# Nanobody mutations at the surface of a RelE/ParE family toxin

The target is a type II toxin-antitoxin system toxin of the RelE/ParE family, from Campylobacterales. Its binding site combines strand residues, including N6 through Y9, with a helical surface that extends from K11 to N36.

Target sequence: MAMSYNIAYEKKVIKFLKKLAKSAPREFVKIDIFLNESLATCENPCTLPNAKHLQGFNDNRYRWRLGDYRIIGIVKNDTFQVIQIIKVAKRDENTYKGL

Starting nanobody: QVQLQESGGGLVQAGGSLRLSCAASGRFLKLNVRGWFRQAPGKEREFVTAINLNSGSTNYADSVKGRFTISRDNAKNTAYLQMNSLKPEDTAVYYCAGTLQLYPRYEDDFDYWGQGTQVTVSS

Computed backbone of the complex, before any changes:
Amino acid sequence: MAMSYNIAYEKKVIKFLKKLAKSAPREFVKIDIFLNESLATCENPCTLPNAKHLQGFNDNRYRWRLGDYRIIGIVKNDTFQVIQIIKVAKRDENTYKGL
Amino acid sequence: QVQLQESGGGLVQAGGSLRLSCAASGRFLKLNVRGWFRQAPGKEREFVTAINLNSGSTNYADSVKGRFTISRDNAKNTAYLQMNSLKPEDTAVYYCAGTLQLYPRYEDDFDYWGQGTQVTVSS
Repeated sequence: MAMSYNIAYEKKVIKFLKKLAKSAPREFVKIDIFLNESLATCENPCTLPNAKHLQGFNDNRYRWRLGDYRIIGIVKNDTFQVIQIIKVAKRDENTYKGL
Repeated sequence: QVQLQESGGGLVQAGGSLRLSCAASGRFLKLNVRGWFRQAPGKEREFVTAINLNSGSTNYADSVKGRFTISRDNAKNTAYLQMNSLKPEDTAVYYCAGTLQLYPRYEDDFDYWGQGTQVTVSS
């Protein structure tokens, strides 16, 4: 059984990550390691200790907490296992704005 | 961050062949699609070909079908463009591109670009 997920990103998330890589490279590396070493390789990203199911959406939307950052994505188990990252934001009252 | 580096460009006679390479470095983000674009002097950059790194599915511009072949070596993080039966109209700067998006449709969906490599086909 394949226990890996393909991580894909919305355009706005790519722009955010490119900026973060320049402005806060240590934080960027932590996020990159989580996405590509933990999230992509785990058996079930939805049951990770830092995972939370986000209710009230028409999709399988989750949030993963990583230090001061929150990563929001949609877990898809169709033909291919894909996690579509739709937002990465630093913790504050606006984290869920625009979802 | 992912960095892309093209190699293999040069001067070749019409009817000849060239093989371009595009190496990706940096461990941070895994690209989902690699592609090649080209820009001739005085013209807009145009799509040449792309390959989905997960499925292996390929797509080609009509002008290069049957002559160009894209391939990948995931272990080396490298994409290749085999160009056969080259014509003077293939003269251009060739750019390797990549994206973190799963299904890019247009040039501006590609997030990472190489510096470009010159291919010149003499008649």

Each chain is numbered sequentially, without an antibody numbering scheme. The nanobody's CDR1 faces the target's F28 and N36, its CDR2 meets N6, and its CDR3 lies across Y9, K11, I14 and K18. All structures and outcomes here are computed from models of the interface, not measured.

Mutations always refer to the nanobody. Each variant is built on and compared with the current lead, initially the starting sequence.

## Variant 1: N32->Q, L102->V, D108->S, Y112->F

N32 hydrogen-bonds to the target's I7 backbone, and the backbone of D108 bonds to its K11. L102 rests against target A8 and V82, and Y112 against K18. The combination is computed to be unfavorable, with no reliable binding pose. A longer amide at 32 or a shorter side chain at 102 may fit the strands poorly.

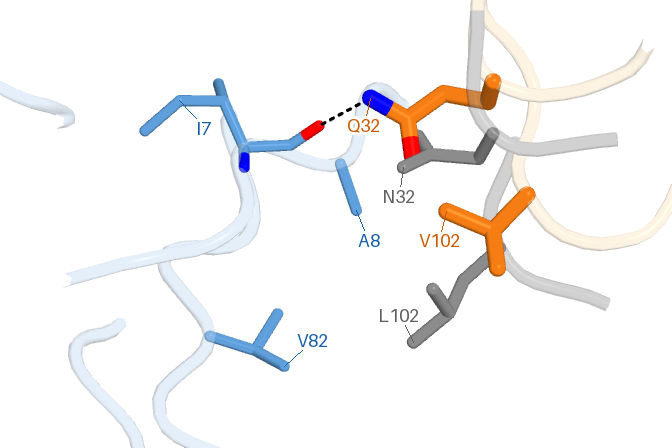
L102->V and N32->Q near target I7, A8 and V82, with old side chains gray, new ones orange and target residues blue. Here and below, any dashes link polar atoms that lie close in one sampled model; the text counts only contacts that most of the models share.

## Variant 2: F28->L, D109->N

The nanobody's F28 lies against target F28, V29 and D32, and its backbone bonds to N36. D109 forms a salt bridge with target K11. The modelled interface deteriorates and the pose becomes uncertain. Losing the aromatic ring, the negative charge or both could be responsible.

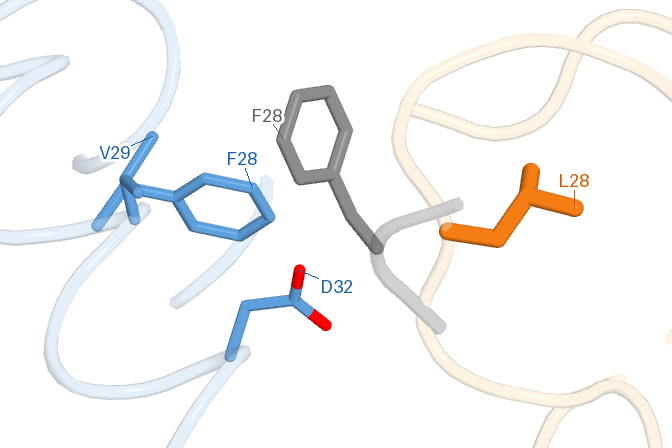
F28->L beside target F28, V29 and D32.

## Variant 3: F28->H, N54->T

The same CDR1 phenylalanine changes along with N54, which touches target N6. This pair is also computed to be unfavorable and cannot be placed confidently. Histidine is more polar than phenylalanine and may suit the target's F28 and V29 less well.

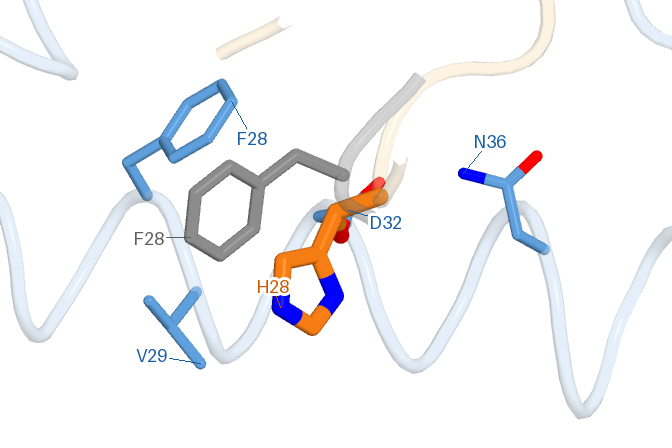
F28->H with target F28, V29, D32 and N36.

## Variant 4: F28->G, L29->R, L102->M

Nanobody F28 and L29 both contact the target's F28, while L102 covers its A8 and V82. With these mutations the modelled interface deteriorates, leaving no dependable pose. Removing a ring and putting a charge beside it plausibly weakens the hydrophobic face of CDR1.

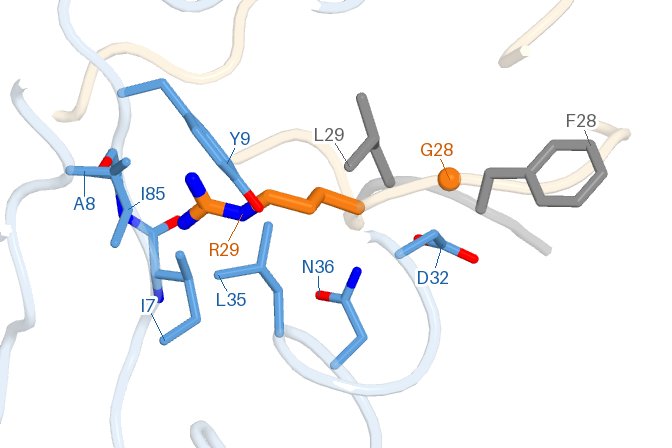
L29->R and F28->G, overlaid on the earlier pose, near target I7, Y9, D32 and N36.

## Variant 5: F28->R, L29->N, L100->D, Q101->N

Besides the CDR1 pair facing target F28, this changes L100, which touches target Y9 and I14 and bonds to Y9 backbone to backbone. Q101 only grazes target Y9, K11 and I14. The result is computed to be unfavorable, and its placement is unresolved. Polar replacements probably match these nonpolar surfaces poorly.

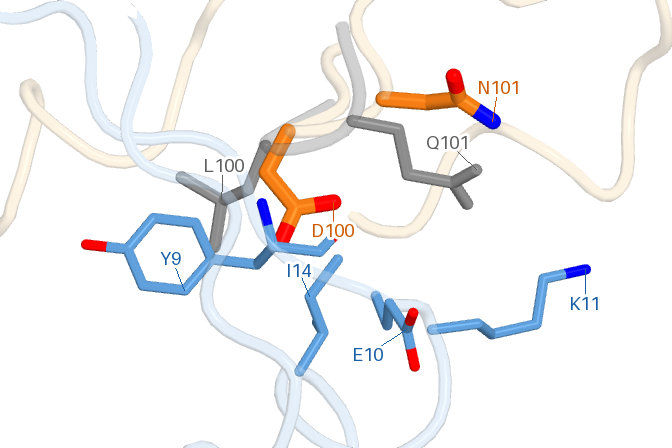
L100->D and Q101->N, overlaid on the earlier pose, beside target Y9, E10, K11 and I14.

## Variant 6: F28->E, L100->F, D108->K, D111->N

F28 and L100 supply hydrophobic contacts, and D108 bonds through its backbone to target K11. D111 touches target I14 and makes a backbone hydrogen bond to K18. Again the modelled interface deteriorates, without a trustworthy pose. CDR3 becomes more positive near the target's lysines, and the new glutamate may be repelled by its D32.

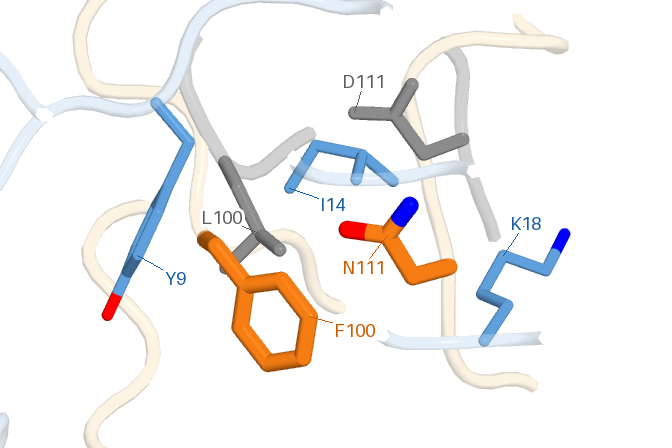
L100->F and D111->N near target Y9, I14 and K18.

## Variant 7: L29->Y, L100->I

L29 contacts target F28, and L100 lies against target Y9 and I14. Although both replacements keep substantial nonpolar surface, they are computed to be unfavorable together, and the pose is doubtful. Shape may matter, since tyrosine is bulkier and isoleucine branches nearer the backbone.

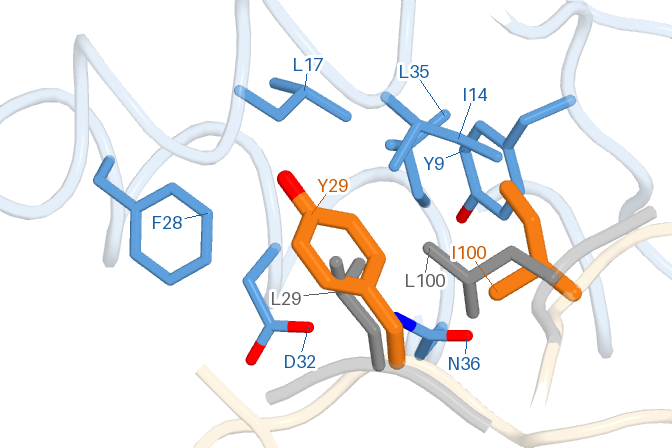
L29->Y and L100->I, overlaid on the earlier pose, among target Y9, I14, L17 and F28.

## Variant 8: F28->Y, K30->D

Nanobody F28 meets target F28, V29 and D32, while K30 just brushes target N6 and N36. The modelled interface deteriorates, and no convincing pose emerges. The added hydroxyl may be hard to accommodate, or the new aspartate may lie too near the target's D32.

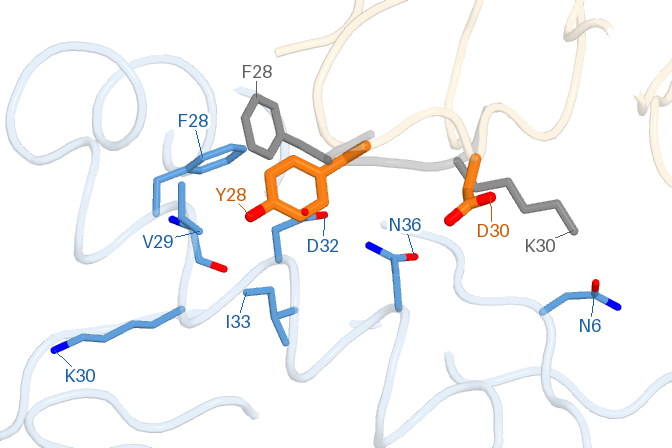
F28->Y and K30->D, overlaid on the earlier pose, near target N6, F28, D32 and N36.

## Variant 9: R27->L, K30->R, D109->P, D111->E

R27 has marginal contact with target D32, as K30 does with N6 and N36. D109 pairs with target K11, and D111 meets I14 and K18. This set is computed to be unfavorable, with an uncertain pose. Proline removes a salt-bridging charge and constrains the loop, which is one possible cause.

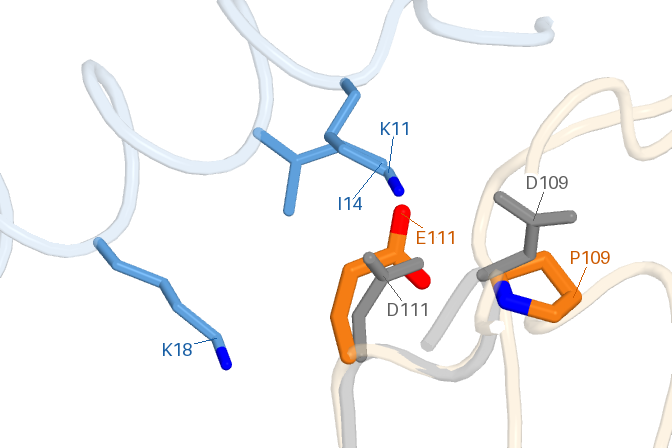
D111->E and D109->P, overlaid on the earlier pose, beside target K11, I14 and K18.

## Variant 10: L29->I, L100->M, D109->E

The old residues contact target F28, the Y9/I14 surface and K11, respectively. All three mutations are conservative, yet the modelled interface deteriorates and lacks a reliable pose. Preserving hydrophobicity and charge appears insufficient when shape and reach change.

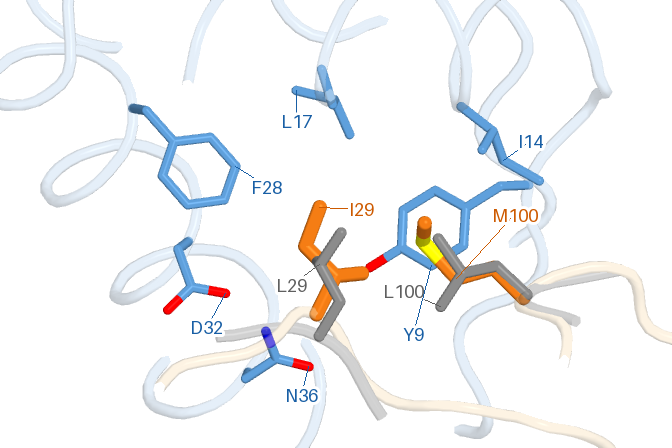
L29->I and L100->M among target Y9, I14, L17 and F28.

## Variant 11: L29->R, N32->F, Q101->V, D111->L

L29 touches target F28, N32 bonds to the I7 backbone, Q101 skims Y9, K11 and I14, and D111 meets I14 and K18. The changes are computed to be unfavorable, and the nanobody has no settled position. Phenylalanine cannot reproduce the amide's hydrogen bond, and arginine may disturb a nonpolar contact.

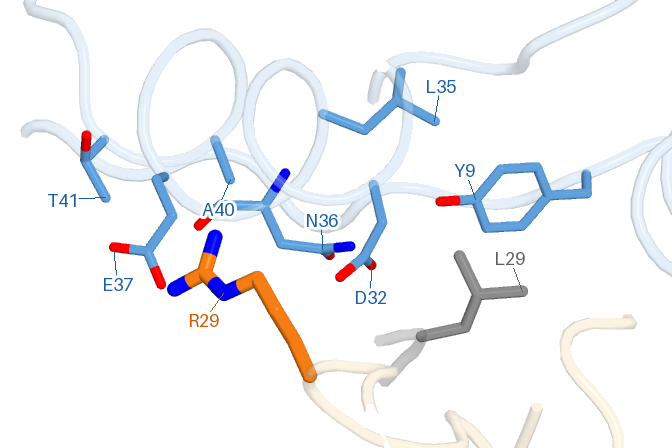
L29->R, overlaid on the earlier pose, near target Y9, D32, L35 and N36.

## Variant 12: R27->L, N54->R, L100->A

R27 grazes target D32, N54 touches N6, and L100 contacts Y9 and I14. The modelled interface improves, and this variant becomes the current lead.

L27 now rests against target P25 and F28, a nonpolar patch suited to leucine, and R54 still meets N6. A100 keeps both the backbone bond to target Y9 and the contact with Y9 and I14. Elsewhere, L29 gains contact with target I14, and K30 with N36. A smaller residue at 100 may leave room for L29, though no mutation is tested alone.

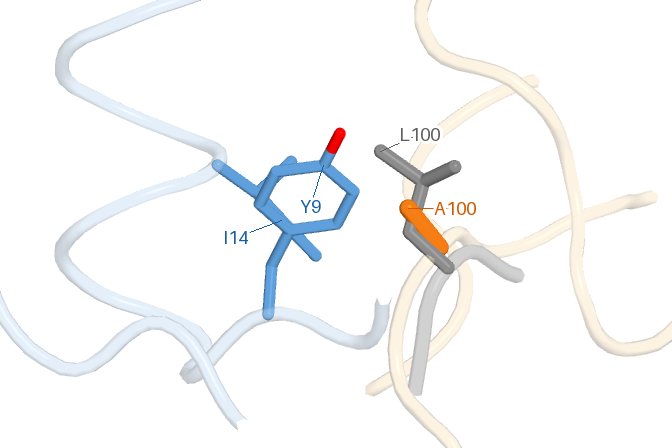
L100->A beside target Y9 and I14.

## Variant 13: Y106->S, D108->S

Y106 has no persistent target contact, while D108 bonds through its backbone to target K11. The pair is computed to be favorable, and both serines enter the current lead.

S106 remains out of contact and S108 keeps the bond, which does not require an acidic side chain. The contacts do not explain the gain. D108->S also appeared in variant 1, so its effect cannot be read from either combination alone.

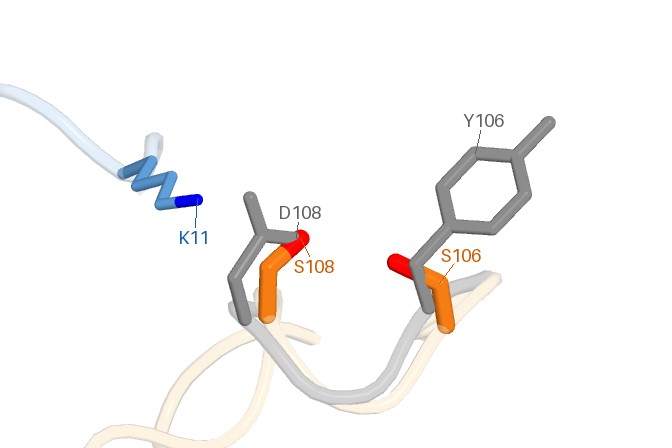
D108->S and Y106->S, shown with target K11.

## Variant 14: K30->R, R54->N, T58->A, Q101->T

K30 now lies against target N36, and R54 against N6. T58 makes no steady contact, and Q101 lightly touches target Y9, K11 and I14. The modelled interface deteriorates sharply and loses its confident pose. Arginine's broad tip may fit poorly at 30, consistent with variant 9, but the other mutations could contribute.

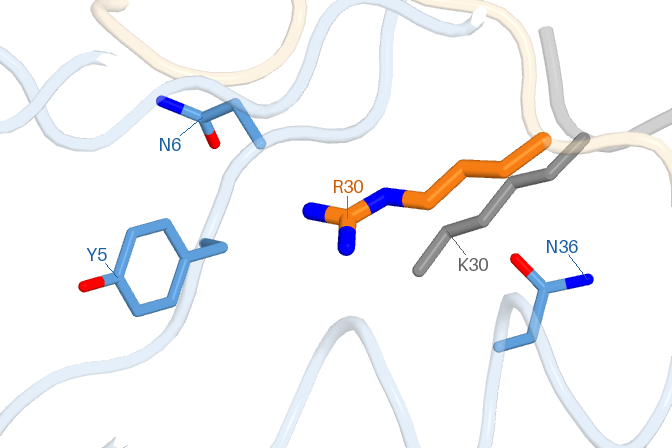
K30->R near target Y5, N6 and N36.

## Variant 15: F28->I, R34->M, R54->N, P104->A

In the current lead, nanobody F28 only grazes target F28 and D32. R54 touches target N6, while R34 and P104 have no lasting contact. This combination is computed to be strongly favorable and becomes the current lead.

I28 just brushes target F28, the restored N54 meets N6, and M34 and A104 make no steady contact. Elsewhere, L102 picks up contact with target A8, and D111 gains a salt bridge to K11. The benefit may be indirect, through how the loops settle. The ring at 28 seems dispensable in this background, and R54->N alone is unlikely to explain variant 14.

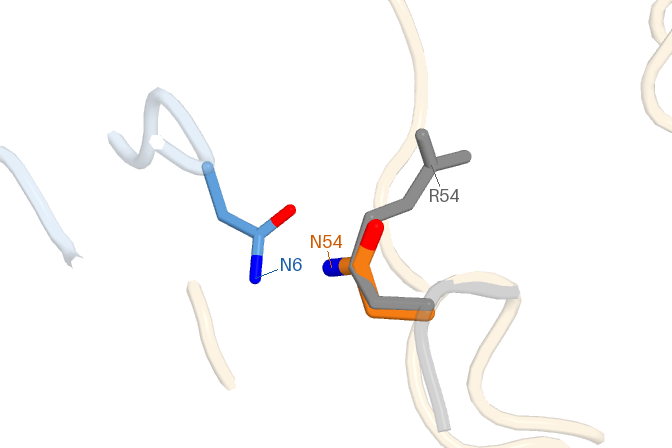
R54->N beside target N6.

## Variant 16: L27->K, T99->S

L27 rests against target P25, F28 and V29, and T99 makes faint contact with I14. The mutations are computed to be unfavorable, so the current lead stays. K27 reaches the same residues, but S99 has no steady contact. A charged side chain probably suits that nonpolar patch less well, although the methyl group lost at 99 may also matter.

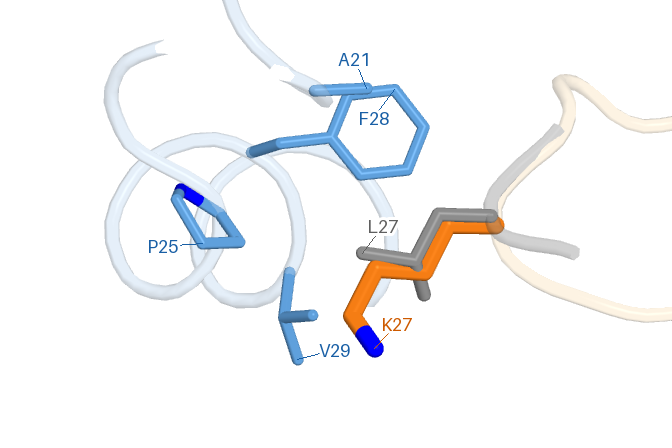
L27->K against target A21, P25, F28 and V29.

## The final design and what the target favors

Variant 15 is the best overall, with a confidently predicted interface computed to be far better than the starting one. It carries R27->L, F28->I, R34->M, L100->A, P104->A, Y106->S and D108->S.

Final nanobody: QVQLQESGGGLVQAGGSLRLSCAASGLILKLNVMGWFRQAPGKEREFVTAINLNSGSTNYADSVKGRFTISRDNAKNTAYLQMNSLKPEDTAVYYCAGTAQLYARSESDFDYWGQGTQVTVSS

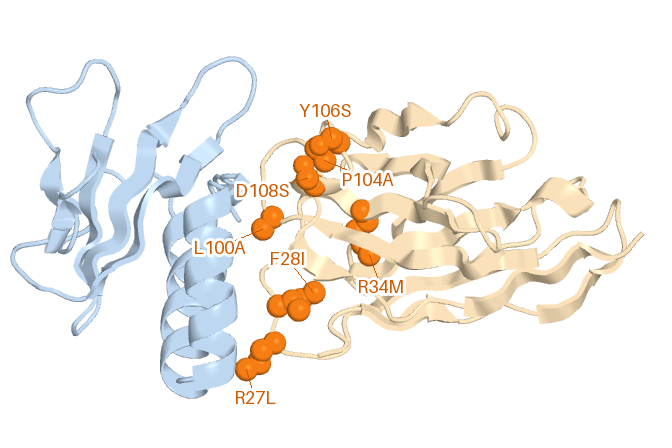
The final complex, with the target pale blue, the nanobody pale orange and side chains that differ from the start as orange spheres.

The predictions favor nonpolar side chains against the target's helices: nanobody L27 on P25, F28 and V29, and L29 on Y9, I14, L17 and F28. Along the strands they favor a small residue at 100 whose backbone bonds to target Y9, an asparagine at 32 bonding to the I7 backbone, and a leucine at 102 covering A8 and V82.

Around this core, the favored design has an acidic D111 paired with target K11, which also meets Q101 and the backbone of S108. Nanobody D111 and Y112 engage target K18, K30 meets N36, and N54 meets N6.

The predictions argue against charge at 27 or 29, large side chains at 100, and replacement of K30, N32, Q101 or D111. Since every variant changes several residues, these preferences are inferred from combinations and may depend on the surrounding sequence.